# Recognizing a charged helical face of an ATP-cone protein

A surface rich in arginine and lysine poses a double problem for a binder. Each side chain ends in a charge that is costly to take out of water, yet carries it on a hydrocarbon stem that can be buried. Here an antibody Fv faced such a surface, mostly helical, on an archaeal ATP-cone domain-containing protein.

Target sequence: MTQVIKRGGKRRQAFSPSKIRDAIRKTAKEAGFSPSKVEETVKEVGNGVIDFFGKKKVVKSVDIRRSVLGRLGRKAKVLASKWKSFERKKSGRF

Starting Fv: VH: QVQLVQSGAEVKKPGASVKVSCKGSGYIFTYQFIHWVRQAPGQRLEWIGEILPIDGFTRYNQKFKGRVTLTVDISASTAYMELSSLRSEDTAVYYCARGFYWGGELDIWGQGTLVTVSS VL: DVVMTQSPLSLPVTPGEPASISCRSSQSLLYSGGNNLLNWYLQKPGQSPQLLIYGASNRASGVPDRFSGSGSGTDFTLKISRVEAEDVGVYYCMQDLDIPSTFGQGTKVEIK

A model of the two together, with the target as the first chain:
Amino acid sequence: MTQVIKRGGKRRQAFSPSKIRDAIRKTAKEAGFSPSKVEETVKEVGNGVIDFFGKKKVVKSVDIRRSVLGRLGRKAKVLASKWKSFERKKSGRF
Amino acid sequence: QVQLVQSGAEVKKPGASVKVSCKGSGYIFTYQFIHWVRQAPGQRLEWIGEILPIDGFTRYNQKFKGRVTLTVDISASTAYMELSSLRSEDTAVYYCARGFYWGGELDIWGQGTLVTVSS
Amino acid sequence: DVVMTQSPLSLPVTPGEPASISCRSSQSLLYSGGNNLLNWYLQKPGQSPQLLIYGASNRASGVPDRFSGSGSGTDFTLKISRVEAEDVGVYYCMQDLDIPSTFGQGTKVEIK
């Protein structure tokens, strides 16, 4: 099971596809996407990130966040802006 | 100092392939997109595609999809562009460029690699 | 593909005088959130392109304040308030709204 190293702490947490999907979903909703476009975004961005990082033994949460940010920004810049605002409030939870 | 340094000029025959390298230094290579752009003699710049090194995510100009492959070697901080089935109209200078971390603003460019396709 | 059209294609200038370059896109570059996805690059003779302006109006790091960008939607302008000899080269606008990203034809600025 993939383990996630969190910034600032020495602890490892289990990799959580649902936390990644939920963060993307919230970001897309706050960007004003329709419900169908929200779920399209979650699948398109989330599945790529989850598939890539879920195959590794250990990953850094910052690398996951950068992967999500990059993919969101290439889909729409408003998504990247909302993601960065969301991350600042949540301290980069994953 | 942030730099992108590309491999040297290539001369190829039609039907061959070429692989251009692009080594990044002075920044966290894995966190920024690498874009590839070409310029045929006397022509405008043409976007080929992009890759995000941290996870290998790519997007391609459909004009080149099927003939172009973008890859990275993270341990070497190096991106690669391979273009296959070369034609004379593929003669151009090929650039790599760093996308500012959201992907689209190309703030650092490599020096360019001339690829000449001739019989 | 979004078509980018620049004018003029050739712009001879006298040093110390202003210069203005127009760029038009075949569709609006304004995305939700109010930003225009339009960049300007300068390619000096024998060199790689360099970023001048991003988001239609923001100067890139190290770019002199004599360069300014303006416009929104489909019509954009790059201005050089006082042209210097080092400003010669080809100026390109670029859209980053749709894949593939596309460039204008270029405007060659040269000293007359």

All structures and binding effects described here were computed, and would need confirmation by experiment. Numbering is sequential along each chain, with binder residues marked heavy or light. Each trial was made from the baseline, the best design up to that point, and compared with it.

## CDR-H2 and its surroundings

Trial 1 combined heavy I54→R, heavy W102→Q and light D96→Y. The isoleucine had rested against target D63 and S67, the tryptophan had covered target K77, A80 and K84, and the aspartate had formed a salt bridge with target R74. When it came to these mutations, predicted binding got worse, and the baseline stood. No reliable pose emerged. Adding a cation and removing an anion probably suited this basic surface poorly, although no mutation was isolated.

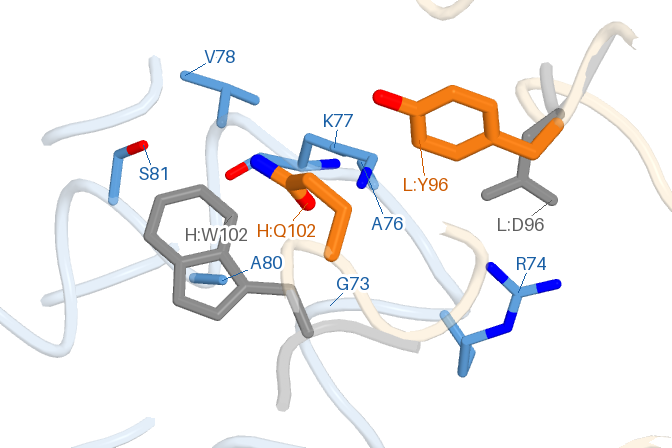
Heavy W102→Q and light D96→Y laid onto the earlier pose near target R74, K77 and A80, with old side chains gray, new ones orange and target residues blue. Dashes in these pictures mark polar contacts in a single prediction; only those that persist from model to model count as bonds in the text.

Trial 2 made heavy F57→E, replacing a ring that lay against target R71. With this change, the Fv was predicted to bind far more loosely, and the mutation was dropped. The complex had no dependable geometry. A glutamate beside an arginine might have seemed attractive, but the result suggested that a broad aromatic surface was worth more here than an opposite charge.

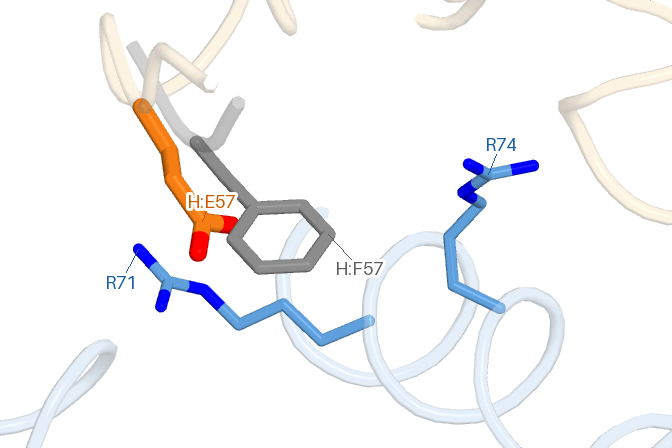
Heavy F57→E beside target R71 and R74.

Trial 3 paired heavy I54→A with heavy F57→E, altering the contacts with target D63 and S67 and with target R71, respectively. On this prediction, the pair made binding much weaker, and it was set aside. The Fv could not be placed with confidence. Since the glutamate had been damaging alone, little could be learned about the alanine.

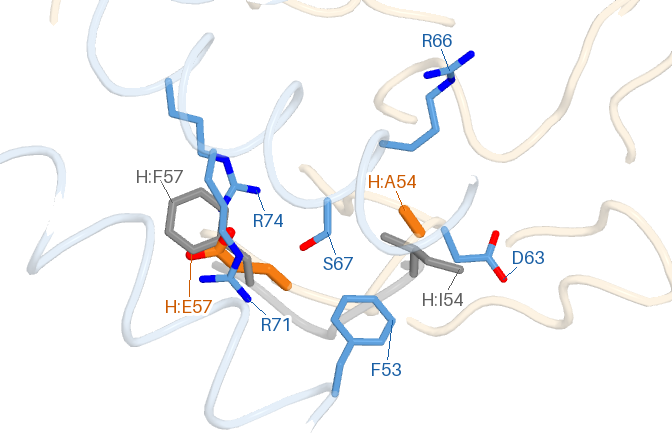
Heavy I54→A and F57→E with target D63, S67 and R71.

Trial 4 introduced heavy G56→L where the glycine had made no lasting contact. Under this variant, the modelled interaction with the target was favoured, and it became the baseline. The leucine reached target F52, plausibly burying hydrophobic surface that glycine had left uncovered. Elsewhere, a backbone hydrogen bond linked heavy Y101 with target K84, and light D96 gained a salt bridge to target K77.

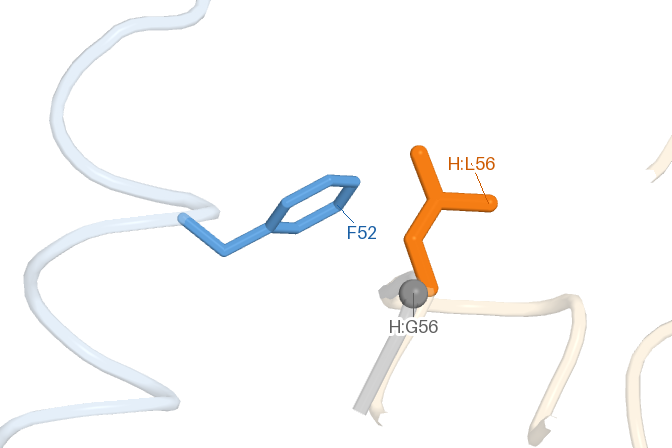
Heavy G56→L beside target F52.

Trial 5 made heavy L52→F at a leucine that sat against target G70. Carrying this mutation, the Fv was expected to bind more readily, and the change was kept. The ring spanned target R66, S67 and G70. Glycine leaves a shallow, open patch on a helix, which the larger, flatter side chain probably covered better. Heavy Y31, Q32 and I54 also gained contacts with target R66, while the hydrogen bond from heavy Y101 was lost.

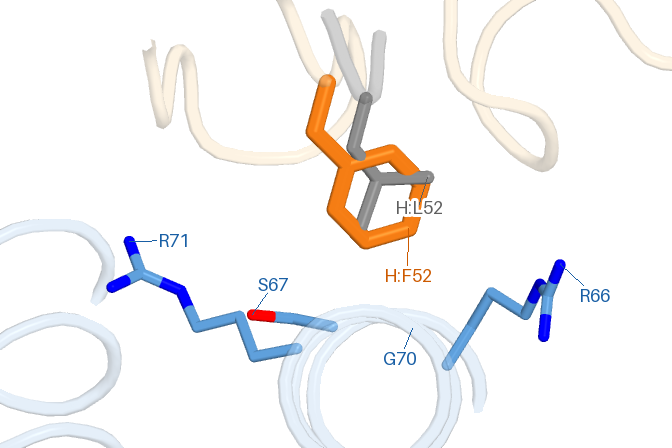
Heavy L52→F with target R66, S67, G70 and R71.

## Contacts around target S67 and R71

Trial 6 combined heavy D55→L, heavy F57→E and light G34→L. The aspartate had touched target F52, hydrogen-bonded to target S67 and formed a salt bridge with target R71. Heavy F57 had leaned on that same arginine, while the glycine had no stable partner. Modelled together, these mutations appeared to impair binding severely and were discarded. No trustworthy pose was found. The glutamate alone could have accounted for the loss, leaving the other effects unresolved.

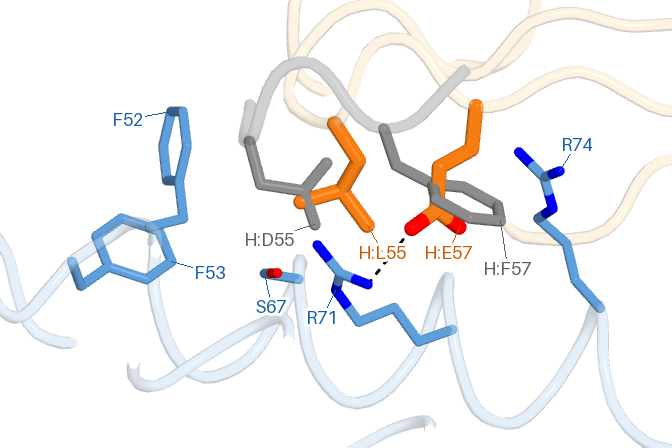
Heavy D55→L and F57→E near target F52, S67 and R71.

Trial 7 joined heavy F33→N to heavy I54→T. The phenylalanine had covered target G70 and R74, and the isoleucine had met target D63, R66 and S67. When it came to this pair, computed binding got much worse, so the baseline remained. The binding geometry was uncertain. Both mutations traded nonpolar bulk for smaller polar groups, which may have loosened the fit along the helix.

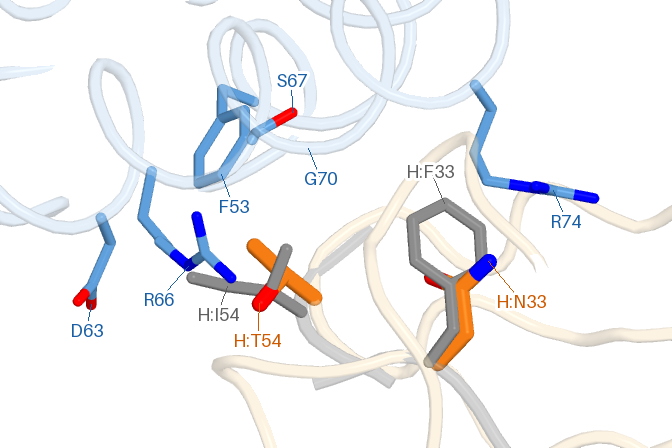
Heavy I54→T and F33→N laid onto the earlier pose near target D63, S67, G70 and R74.

Trial 8 made heavy D55→L, L56→D and G103→D. The aspartate had engaged target F52, S67 and R71, the leucine had touched target F52, and the glycine had only grazed target R74. As for this combination, it was predicted to bind far more loosely and was not retained. No clear pose resulted. Exchanging the neighbouring acid and leucine preserved the composition of CDR-H2 but may have parted each from its partner, and the added acid in CDR-H3 could also have contributed.

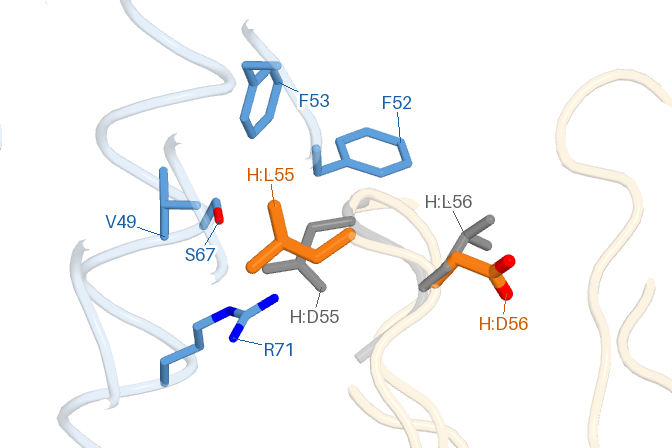
Heavy D55→L and L56→D superimposed on the earlier pose near target F52, S67 and R71.

Trial 9 tested heavy D55→L alone, removing the carboxylate that bonded to target S67 and R71. On this prediction, the mutation made binding much weaker, and the aspartate stayed. Although no reliable structure was obtained, the likely lesson was that a hydrophobic group of similar size, even beside target F52, could not replace the hydrogen bond and salt bridge.

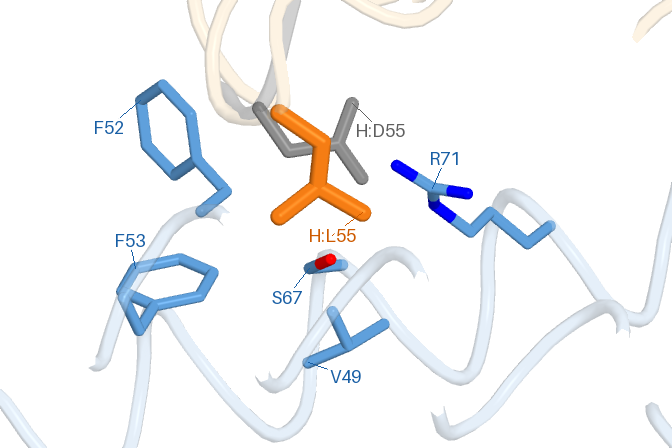
Heavy D55→L laid onto the earlier pose among target F52, F53, S67 and R71.

## The helix near target D63 and R66

Trial 10 combined heavy Y31→F, F52→V and F57→E. The tyrosine had hydrogen-bonded with target D63 and R66, heavy F52 had covered target R66, S67 and G70, and heavy F57 had met target R71. Under this variant, the predicted interaction was strongly disfavoured, and the baseline held. The pose was unresolved, and the presence of the damaging glutamate prevented a verdict on the other mutations.

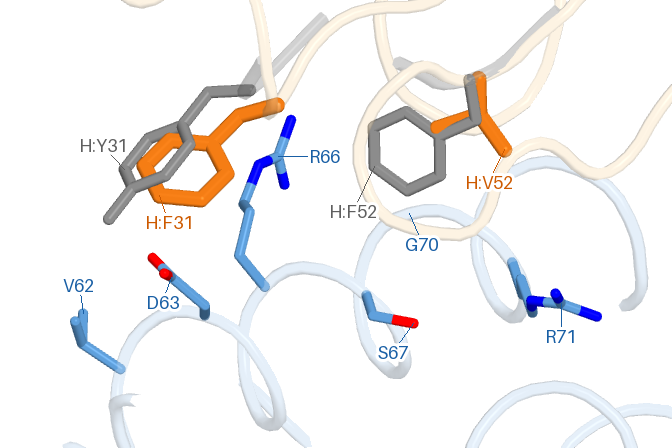
Heavy Y31→F and F52→V superimposed on the earlier pose near target D63, R66 and G70.

Trial 11 made heavy I54→N, where the isoleucine had rested on target D63, R66 and S67. So altered, the Fv was expected to bind far less readily, and the mutation was rejected. The asparagine hydrogen-bonded to the backbone of target D63, and light S32 reached target V78. However, heavy Y31 and Q32 lost hydrogen bonds to target R66, and heavy F52 lost touch with target S67. The new polar bond apparently did not repay the loss of nonpolar packing and the disturbance nearby.

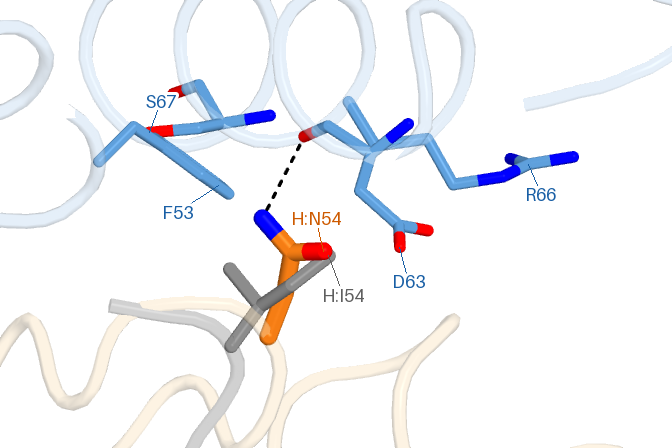
Heavy I54→N with target F53, D63, R66 and S67.

Trial 12 brought together heavy I54→V, heavy Y101→M and light S101→L. The isoleucine had contacted target D63, R66 and S67, the tyrosine had no persistent contact, and the serine had just brushed target R74. This set was modelled and appeared to enhance binding, so it entered the baseline. Valine still met target D63 and S67, methionine found no steady partner, and leucine remained marginal. Heavy Y31 gained packing against target D63 and heavy W102 against target G73, while heavy Q32 lost its bond to target R66. A smaller branched hydrocarbon thus seemed acceptable at heavy position 54, though the gain could not be assigned to any one mutation.

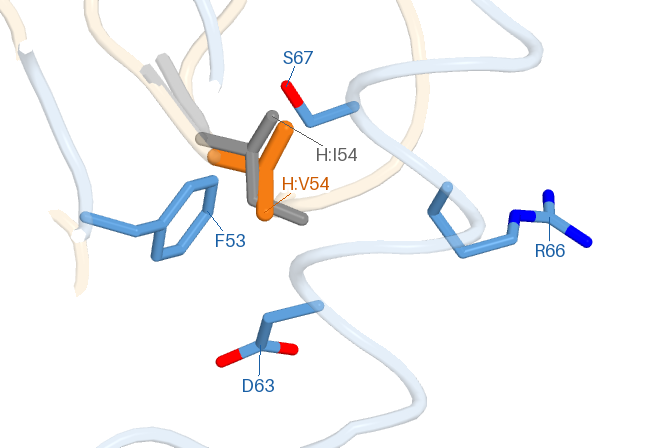
Heavy I54→V with target F53, D63, R66 and S67.

Trial 13 paired heavy Y31→T with heavy F52→H. The tyrosine had lain against target D63 and R66, hydrogen-bonding to the former, and the phenylalanine had spanned target R66, S67 and G70. When it came to these replacements, predicted binding got much worse, and neither was kept. Threonine retained only the contact with target R66, and histidine exchanged the ring's packing for a hydrogen bond to that residue's backbone. Among other shifts, heavy T30 bonded to target R66 and heavy W102 left target K77 and S81. Reduced aromatic coverage at either position was a plausible cause.

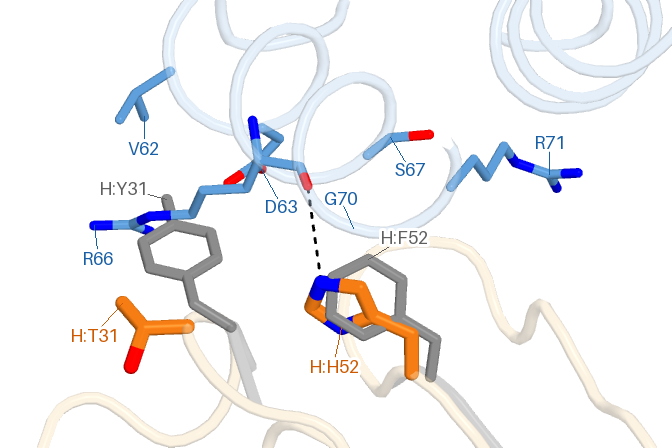
Heavy F52→H and Y31→T near target D63, R66, S67 and G70.

Trial 14 combined heavy Y31→R, heavy F57→Y and light Y31→L. Heavy Y31 had engaged target D63 and R66, and heavy F57 target R71. Light Y31 had touched target A76 and bonded to the backbone of target K75. With these mutations, the Fv was computed to bind more loosely, leaving the baseline unchanged. The arginine lay against target R66, bringing like charges together, and had no bond to target D63. The new tyrosine covered target R71 and R74, whereas the leucine scarcely reached target K77. Repulsion or the lost hydrogen bonds may have outweighed the added packing.

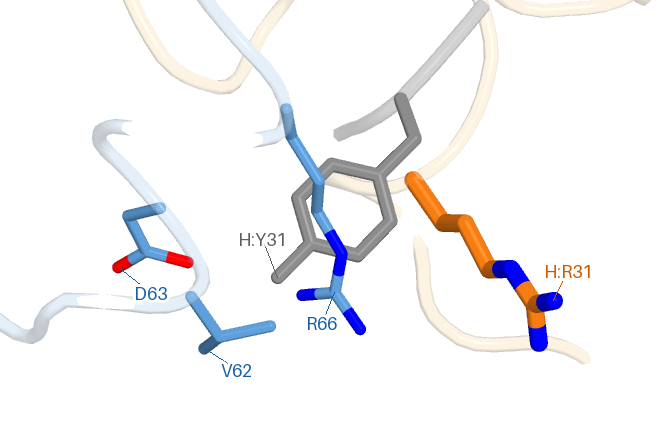
Heavy Y31→R beside target V62, D63 and R66.

## The neighbourhood of target R71 and R74

Trial 15 made heavy D55→S. The aspartate had nestled against target F52 and F53 while bonding to target S67 and R71. On this prediction, serine made binding much weaker and was not adopted. No convincing pose emerged. With both leucine and a small polar residue faring badly, the position appeared to need the charge and reach of the carboxylate.

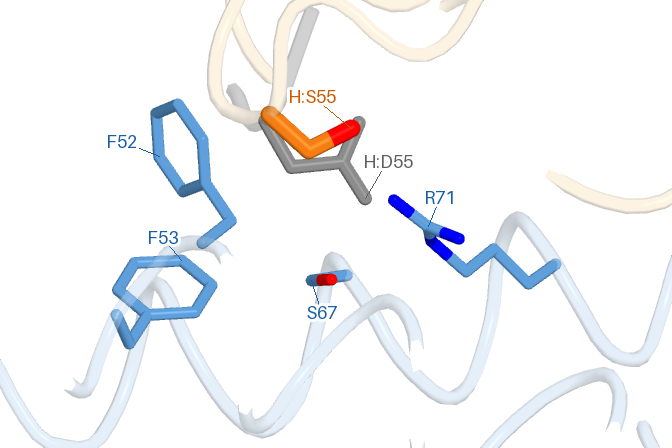
Heavy D55→S laid onto the earlier pose among target F52, F53, S67 and R71.

Trial 16 paired heavy H35→S with heavy F100→Q. The histidine had only skimmed target R74, and the phenylalanine had made no consistent contact. Under this variant, the modelled interaction was favoured, and both mutations were carried forward. Serine had no stable contact and glutamine merely grazed target R74, so direct contacts did not explain the gain. The loops may have resettled: heavy E50 and R59 now pressed against target R74 and heavy M101 against target L69, while heavy F52 left target S67 and heavy W102 left target G73 and K77.

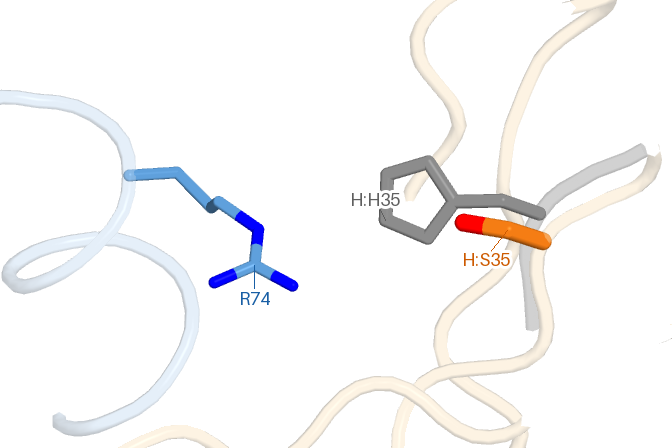
Heavy H35→S near target R74.

## The assembled interface

The design from trial 16 was the best overall, with a confidently modelled interface and predicted binding far better than at the start. It carried heavy H35→S, L52→F, I54→V, G56→L, F100→Q and Y101→M, together with light S101→L.

Final Fv: VH: QVQLVQSGAEVKKPGASVKVSCKGSGYIFTYQFISWVRQAPGQRLEWIGEIFPVDLFTRYNQKFKGRVTLTVDISASTAYMELSSLRSEDTAVYYCARGQMWGGELDIWGQGTLVTVSS VL: DVVMTQSPLSLPVTPGEPASISCRSSQSLLYSGGNNLLNWYLQKPGQSPQLLIYGASNRASGVPDRFSGSGSGTDFTLKISRVEAEDVGVYYCMQDLDIPLTFGQGTKVEIK

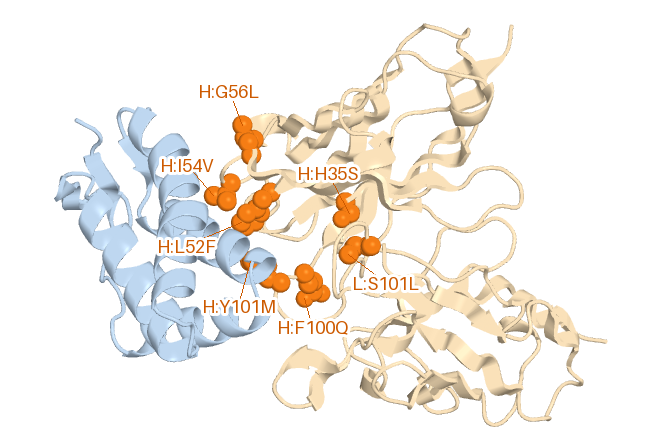
The whole final complex, with the target pale blue, the binder pale orange and side chains that differ from the start shown as orange spheres.

The predictions favoured a precisely placed acid surrounded by nonpolar side chains in CDR-H2. Heavy D55 bonded to target S67 and R71, flanked by a small branched hydrocarbon at heavy 54 and a leucine at heavy 56 that reached target F52. Phenylalanine suited heavy 52, over target G70, and heavy 57, against target R71. Each of these positions was tested by a single mutation.

Support for the surrounding contacts was less direct. The favoured design kept aromatic rings at heavy 31 and 33 and light 31, and laid heavy M101 and W102 against target L69. Its acids met the basic residues, heavy E50 and E105 pairing with target R74 and light D96 with target K77.

The predictions argued against removing the heavy D55 carboxylate, against trading nonpolar packing for an isolated hydrogen bond and, more tentatively, against adding arginine near this positive surface. Nor was an acid welcome beside every target arginine: at heavy 57, the aromatic ring was strongly preferred.